A mostly helical surface that mixes hydrophobic side chains with polar and charged ones poses an awkward problem: a binder has to cover the greasy parts without stranding the polar groups. The target here was a putative bacterial transcriptional regulator, and the binder a 78-residue minibinder that met it with two helices. All effects on binding below came from structures predicted by a model, and nothing was measured at the bench.

Target sequence: MGFTKMLAHTLEQNKLSKTFKALGHPARIAILQYISNNPDCICNDMVRDIDLAQATISQHLVELKKVDLIIGKHIGKKTCYSINIDKLYEVKQSVGSFFNETQQGAM

Starting binder: SSEEMMRFFILAALLVAQEYRSRIRRNGGNEGVPEVRRARRALEEILPPLREFARRIGNPELRRSLRRAARIAARALQ

Computed backbone of the complex, before any changes:
């Protein structure tokens, strides 16, 4: 397996791998579930309701935003968070494409 | 690994189902608003692959998780 084959993964596939790794952290799943149930919440809402330090929640929000799983909107002096449904949908398409490639390779 | 990718797909599907229900609730049950319609469309397109992967996956833990996610998605669309 040569270096060229590793680079054959598209930039799109690599970005989605980073998205999957972001989903693999239990605290981030809890934060995503919280935001889904409490749309437009701010960080302090999560600090109040999730048993994690403010700095830890803040860092997780940064990581989730980096991979576009959440949208942060500035309203006044605070950032309100919501789920980026289009990004979650994009994950579904990439898994389907990977599955189809595996089937074609078996032929 | 393909099992790791499938675990992440299951998590993503569950989040879409949860988000769809949340959007319905916060819009007073009005399914006509654009943000609810967008979430419903995403969920409708996720359900068939959940069922297909559940039929094809060899790992029984993953099969159970896929079937559970499919049931949650189907119920949410009703």
């Amino acid at each position: 397996m040569g270096f060229t084959k590793m680079l054959a993964h598209t930039l799109e596939q690599n970005k989605l791998s980073k998205t999957f790794k972001a989903l693999g952290h239990p605290a981030r799943i809890a934060i995503l579930q919280y935001i889904s149930n409490n749309p437009d919440c701010i960080c302090n809402d999560m600090v109040r309701d999730i048993d994690l330090a403010q700095a830890t929640i803040s860092q997780h929000l940064v990581e989730l935003k980096k991979v576009d799983l959440i949208i942060g909107k500035h309203i006044g002096k605070k950032t309100c968070y919501s789920i980026n449904i289009d990004k979650l949908y994009e994950v579904k398409q990439s898994v389907g494409s990977f599955f189809n490639e595996t089937q074609q390779g078996a032929m | 690994s393909s099992e790791e990718m499938m675990r992440f797909f299951i998590l993503a599907a569950l989040l879409v189902a949860q988000e769809y229900r949340s959007r319905i609730r916060r819009n007073g049950g009005n399914e006509g608003v654009p943000e609810v319609r967008r979430a419903r469309r995403a969920l409708e397109e996720i359900l068939p692959p959940l069922r297909e992967f559940a039929r094809r996956i060899g790992n029984p833990e993953l099969r159970r998780s896929l079937r559970r996610a499919a049931r949650i998605a189907a119920r949410a669309l009703q």

Each candidate was built on the current lead, initially the starting binder, and compared with it. All mutations were in the binder, and three-letter names refer to the target unless marked otherwise.

The first candidate changed alanine 42 to isoleucine and isoleucine 46 to phenylalanine, second-helix positions that had rested on Tyr89 and Lys92, respectively. Computed binding went up sharply, making this the current lead. Both contacts survived, and position 42 also reached Ile85. Fuller hydrophobic packing probably helped, though neither mutation was tested alone.

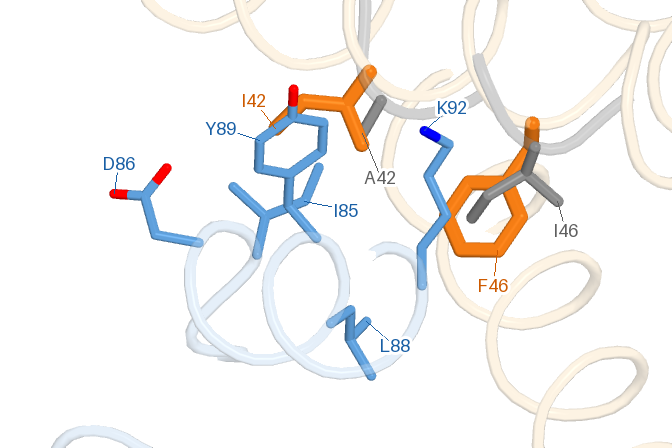
Alanine 42 to isoleucine and isoleucine 46 to phenylalanine, with old side chains gray, new ones orange, and target residues including Ile85, Tyr89 and Lys92 blue. Throughout, dashed lines are the polar contacts of just the one model drawn; the discussion ignores those that don't recur across predictions.

Next came glutamate 45 to aspartate. The glutamate had hydrogen-bonded to Tyr89 and formed a salt bridge with Lys92. Computed binding held steady, and the lead stayed. Aspartate kept Tyr89 and traded the bridge for a backbone hydrogen bond to Lys92, apparently a fair exchange.

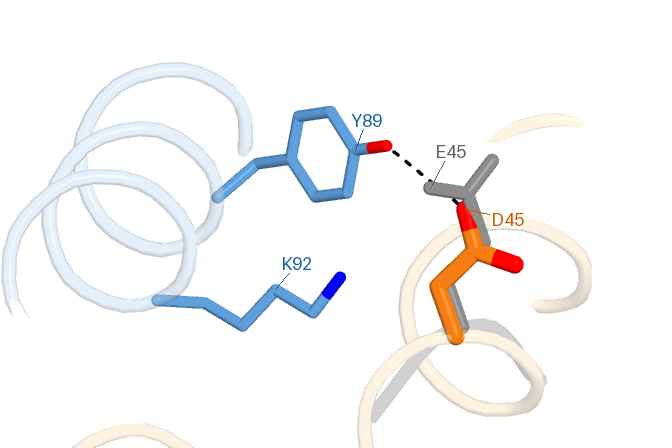
Glutamate 45 to aspartate, beside Tyr89 and Lys92.

Arginine 23 to methionine, at a first-helix contact with Ile85, was paired with glutamate 45 to isoleucine, facing Tyr89 and Lys92. Computed binding went down steeply, and the binder could not be placed reliably. Losing the glutamate's polar bonds may have contributed.

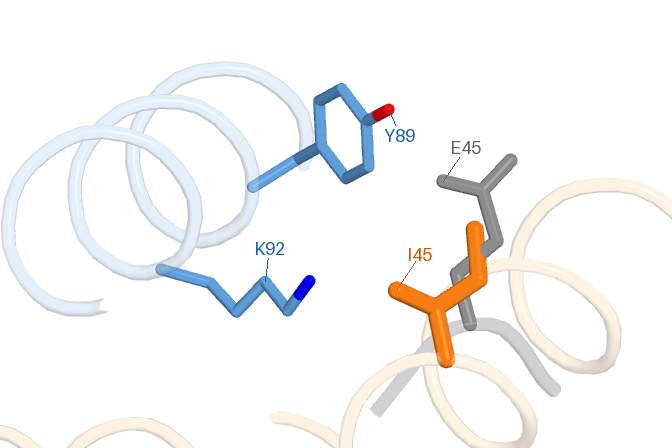
Glutamate 45 to isoleucine, with Tyr89 and Lys92.

Arginine 23 to methionine was then tried alone against Ile85. Computed binding went down, though less severely. Methionine still touched Ile85, but binder Glu19 no longer did, suggesting that arginine supported the local packing. The milder loss also implicated isoleucine 45 in the previous result.

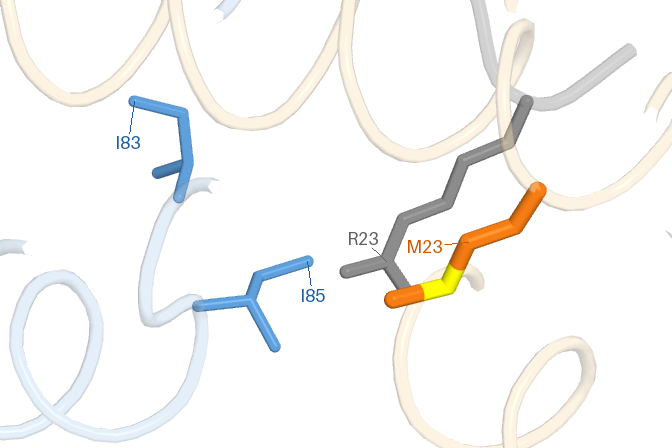
Arginine 23 to methionine, near Ile83 and Ile85.

Another candidate combined glutamate 19 to arginine with glutamate 45 to proline. The former had bonded to Ser36 and lain against Ile83 and Ile85, while the latter held Tyr89 and Lys92. Computed binding fell a long way, leaving no trustworthy pose. Proline could have disturbed the helix, but the charge reversal might also have mattered.

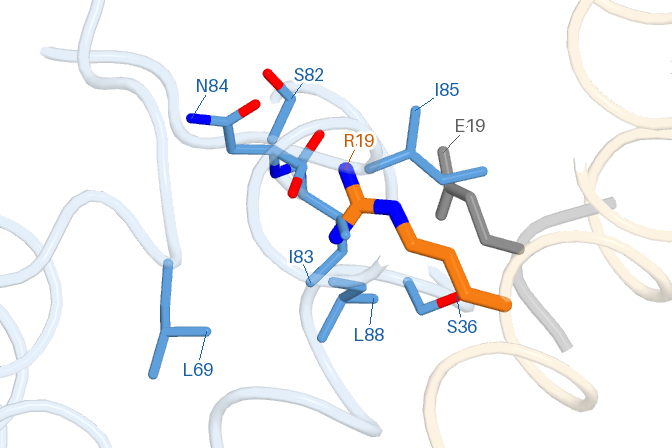
Glutamate 19 to arginine, overlaid on the earlier design's pose near Ser36, Ile83 and Ile85.

Arginine 23 to glycine came with arginine 38 to isoleucine, replacing an Ile85 contact and a faint one with Asp86. The drop in computed binding was large. Glycine made no lasting contact, and isoleucine only grazed Ile85. Lost packing and a floppier helix were plausible causes.

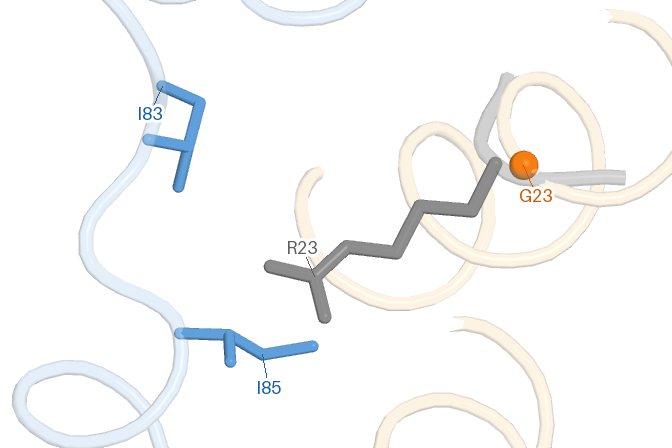
Arginine 23 to glycine, near Ile83 and Ile85.

Isoleucine 42 to phenylalanine altered the residue lying against Ile85 and Tyr89. Computed binding went down heavily. The ring kept both neighbours and added Asp86, but several first-helix contacts shifted, so its bulk may have changed how the binder sat.

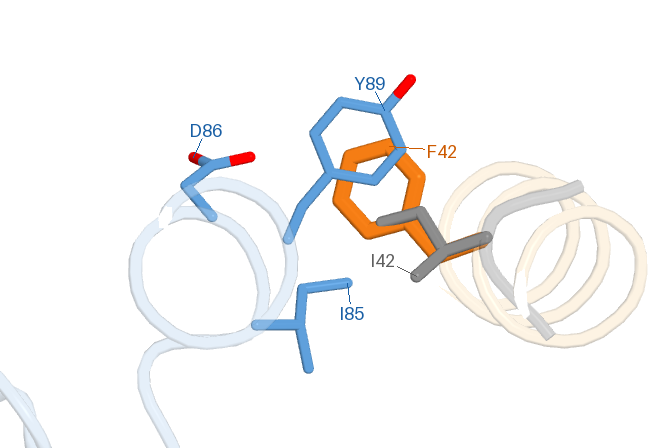
Isoleucine 42 to phenylalanine, among Ile85, Asp86 and Tyr89.

Phenylalanine 46 to glutamate put an acid where a ring had leaned on Lys92. This sent computed binding far down. The new glutamate bridged to Lys92 while binder Glu45 lost its own bridge, so the mutation seemingly gave up nonpolar packing merely to relocate a charge pair.

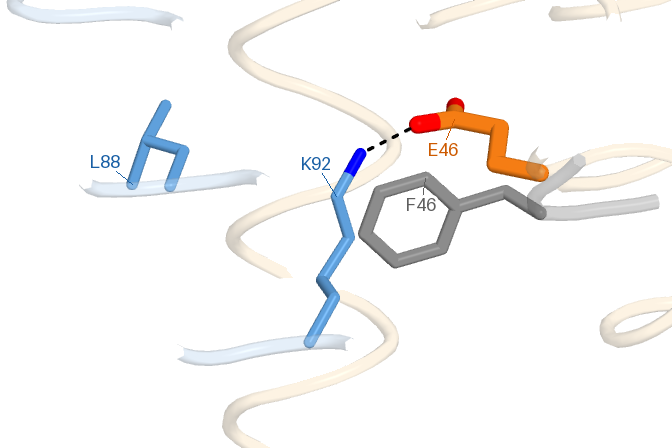
Phenylalanine 46 to glutamate, beside Leu88 and Lys92.

Leucine 11 to threonine, facing Leu23 and Ile29, was combined with phenylalanine 46 to methionine, facing Lys92. Computed binding was about unchanged, and neither was kept. Threonine retained Ile29, and methionine brushed Leu88 and Lys92. New first-helix contacts with Val91 and Val95 may have offset the thinner packing.

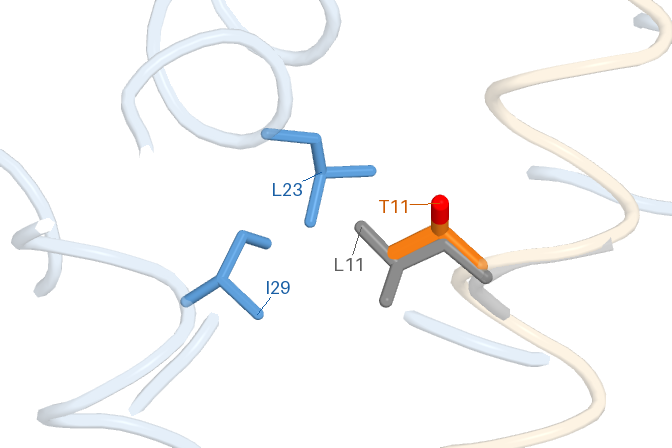
Leucine 11 to threonine, with Leu23 and Ile29.

Phenylalanine 8 to arginine accompanied isoleucine 42 to tryptophan. The phenylalanine had covered Phe20, Leu23 and Gly24, and the isoleucine Ile85 and Tyr89. Computed binding went down, despite new hydrogen bonds from arginine to the Phe20 backbone and from tryptophan to Asp86. Either charge on a greasy patch or bulk at 42 could have outweighed them.

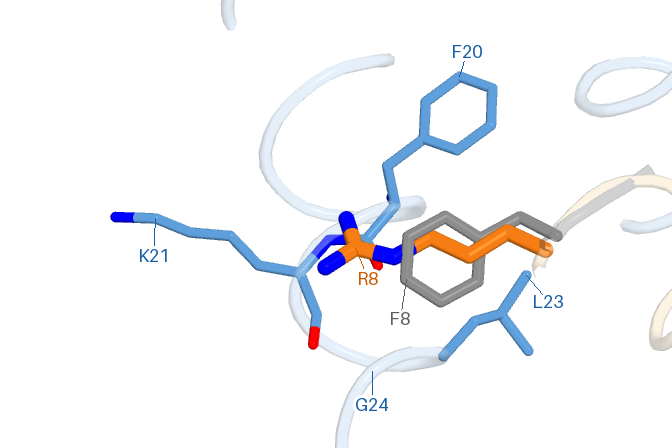
Phenylalanine 8 to arginine, near Phe20, Leu23 and Gly24.

Leucine 11 to threonine returned alongside proline 49 to aspartate. Leucine had contacted Leu23 and Ile29, while proline scarcely reached Lys92. Computed binding went up, and both mutations entered the current lead. Threonine only skimmed its neighbours, but aspartate formed a salt bridge with Lys92. That bridge and the removal of a helical proline were likely explanations, although neither was isolated.

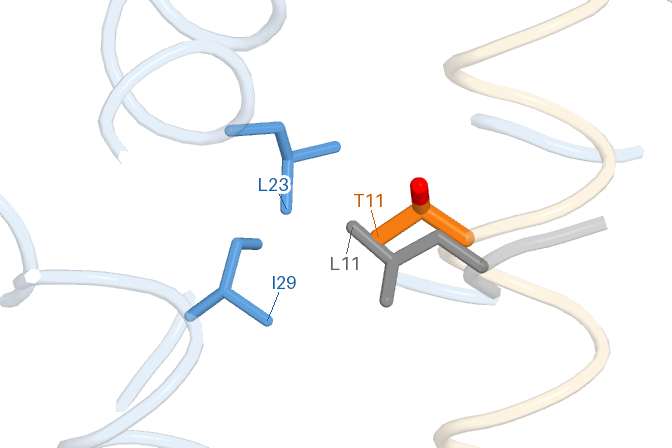
Leucine 11 to threonine, beside Leu23 and Ile29.

Isoleucine 57 to glutamine changed a loop residue that lightly touched Phe99. Computed binding stayed level, so the lead stood. Glutamine found no consistent partner, suggesting that this position contributed little.

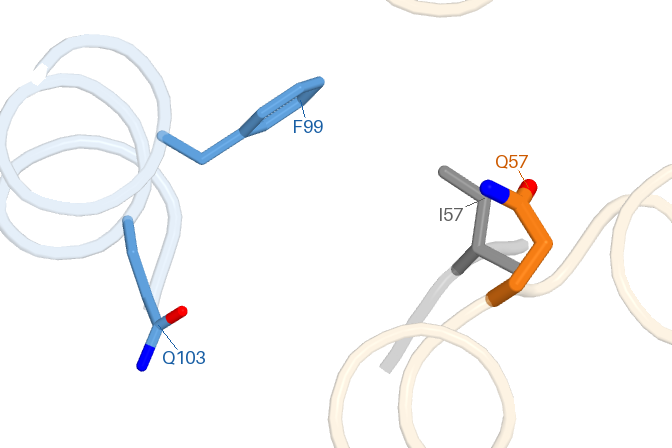
Isoleucine 57 to glutamine, near Phe99 and Gln103.

Alanine 12 to leucine enlarged a first-helix side chain resting on Val91. There was no real change in computed binding, and alanine remained. Leucine met the same valine while binder Val16 and Glu19 lost Ile85, so the extra size apparently bought nothing.

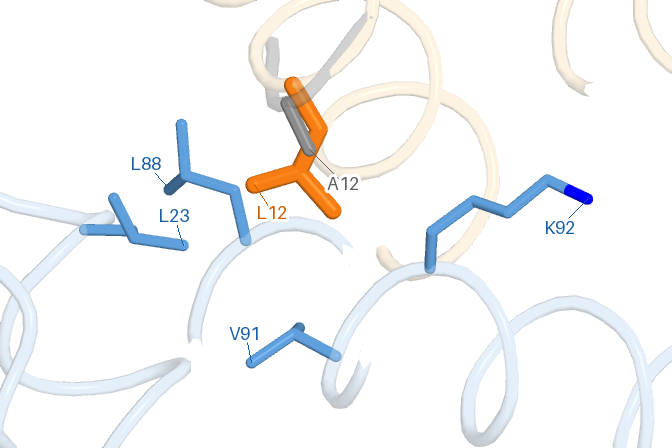
Alanine 12 to leucine, among Leu23, Leu88, Val91 and Lys92.

Methionine 5 to phenylalanine, against Phe20, Val95 and Phe98, came with glutamate 19 to phenylalanine, against Ser36, Ile83 and Ile85. Computed binding hardly moved, and the pair was dropped. Both rings preserved the hydrophobic contacts, and the side-chain hydrogen bond lost from position 19 to Ser36 seemed dispensable here.

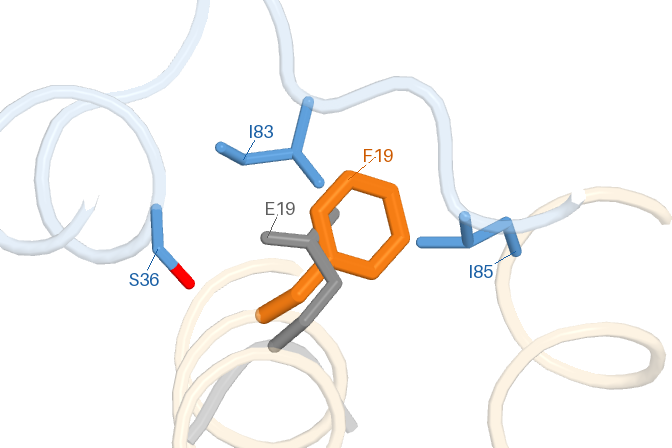
Glutamate 19 to phenylalanine, with Ser36, Ile83 and Ile85.

Phenylalanine 53 to methionine replaced a second-helix ring lying over Gly96 and Phe99. Computed binding was similar, leaving the lead in place. Methionine kept only Phe99, where a flexible hydrophobic chain appeared sufficient.

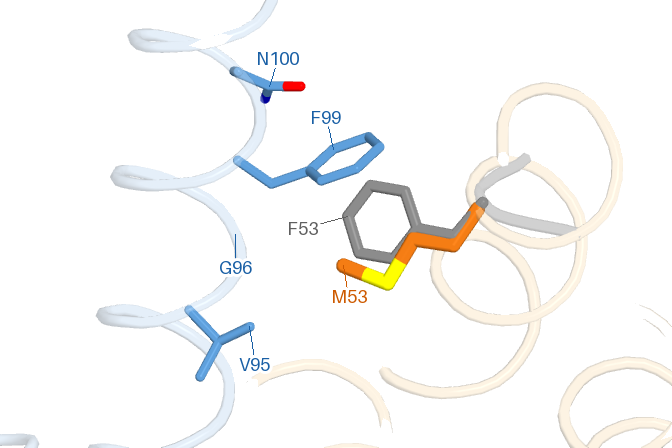
Phenylalanine 53 to methionine, near Gly96 and Phe99.

Phenylalanine 9 to isoleucine was joined by alanine 39 to tryptophan. The ring had touched Lys92 and Val95, and the alanine just reached Ile85. With computed binding flat, neither was retained. Isoleucine kept both contacts and tryptophan covered Ile83 and Ile85, perhaps balancing the first helix's lost packing on Ile85 and Leu88.

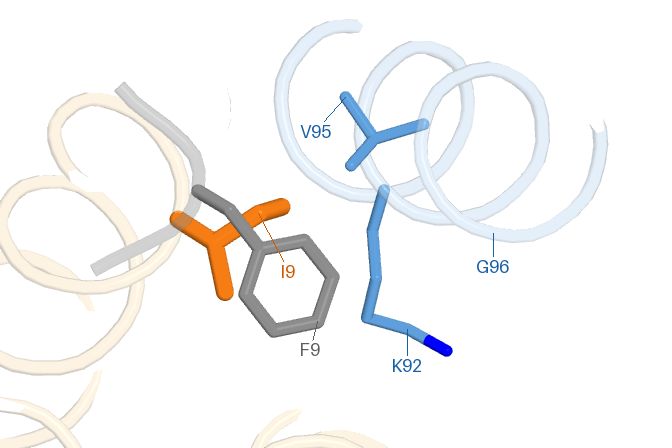
Phenylalanine 9 to isoleucine, beside Lys92, Val95 and Gly96.

Phenylalanine 8 to alanine took the ring away from Phe20, Leu23 and Gly24. Computed binding went up, and this became the current lead. Alanine still touched Phe20 and Leu23, while binder Thr11 now packed against Leu23 and hydrogen-bonded to its backbone. The smaller residue probably let the helix settle closer.

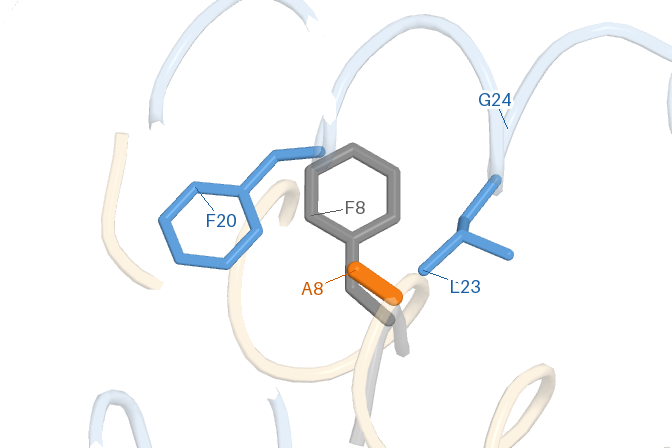
Phenylalanine 8 to alanine, with Phe20, Leu23 and Gly24.

Alanine 8 to phenylalanine, at Phe20 and Leu23, was then paired with alanine 39 to leucine, at the fringe of Ile85. Computed binding went down sharply. The ring added Thr19 and Val91, and leucine settled on Ile85, but binder Thr11 lost its hydrogen bond and packing. This fitted crowding at position 8, though leucine may have shared the blame.

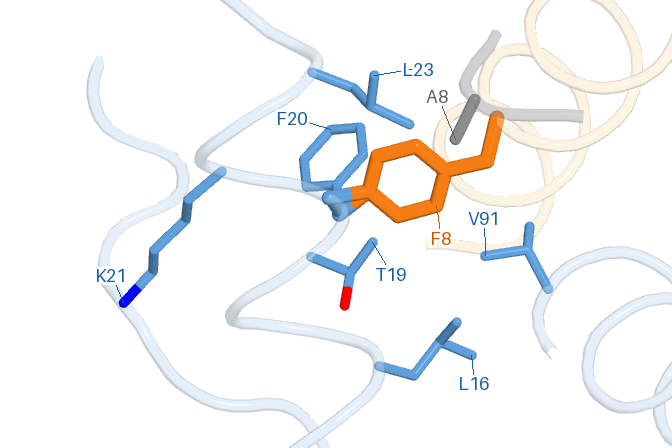
Alanine 8 to phenylalanine, among Thr19, Phe20, Leu23 and Val91.

Glutamate 4 to isoleucine came with glutamate 19 to aspartate. The former had touched Phe20 and bridged to Lys21, while the latter engaged Ser36, Ile83 and Ile85. Computed binding remained much the same, and the lead was retained. Isoleucine grazed Phe20 and aspartate kept only Ile85. The contacts did not clearly explain why these losses cost so little.

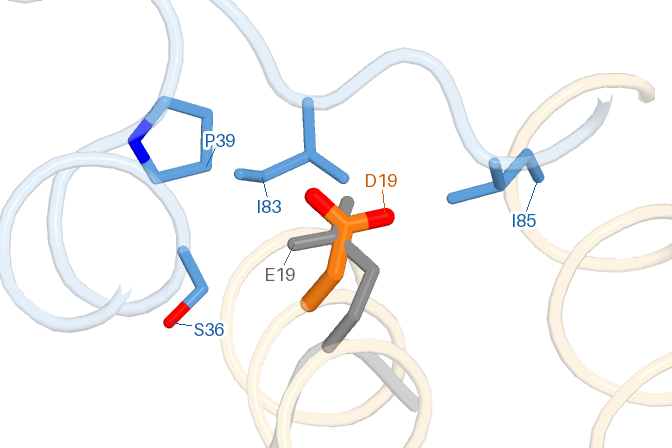
Glutamate 19 to aspartate, near Ser36, Ile83 and Ile85.

The best design overall carried phenylalanine 8 to alanine, leucine 11 to threonine, alanine 42 to isoleucine, isoleucine 46 to phenylalanine and proline 49 to aspartate. Its computed binding was far above that of the start, and its interface was predicted with confidence.

Final binder: SSEEMMRAFITAALLVAQEYRSRIRRNGGNEGVPEVRRARRILEEFLPDLREFARRIGNPELRRSLRRAARIAARALQ

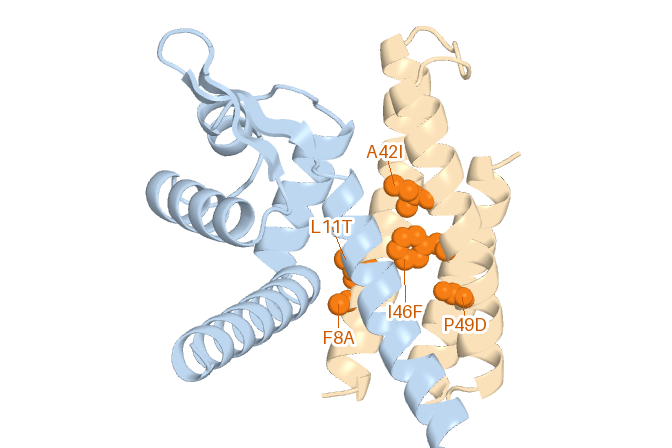
The whole final complex, with the target pale blue, the binder pale orange and side chains differing from the start as orange spheres.

Taken together, the predictions favored a first helix that laid hydrophobic positions 5, 9, 15 and 16 across Phe20, Val95, Leu88 and Ile85, with polar positions 18 and 22 bonding around Ser36. They preferred a small residue at 8 together with threonine at 11 near the Leu23 backbone, and arginine at 23. On the second helix, they favored a medium aliphatic side chain at 42 against Ile85 and Tyr89, nonpolar residues at 46 and 53, and acids at 45 and 49 around Lys92.

The changes to avoid, as modelled, were aromatic bulk at 42, an acid at 46, methionine or glycine at 23, and isoleucine or proline at 45, although some of these appeared only in pairs. Added contacts were no guarantee of better predicted binding when they came at the expense of existing ones.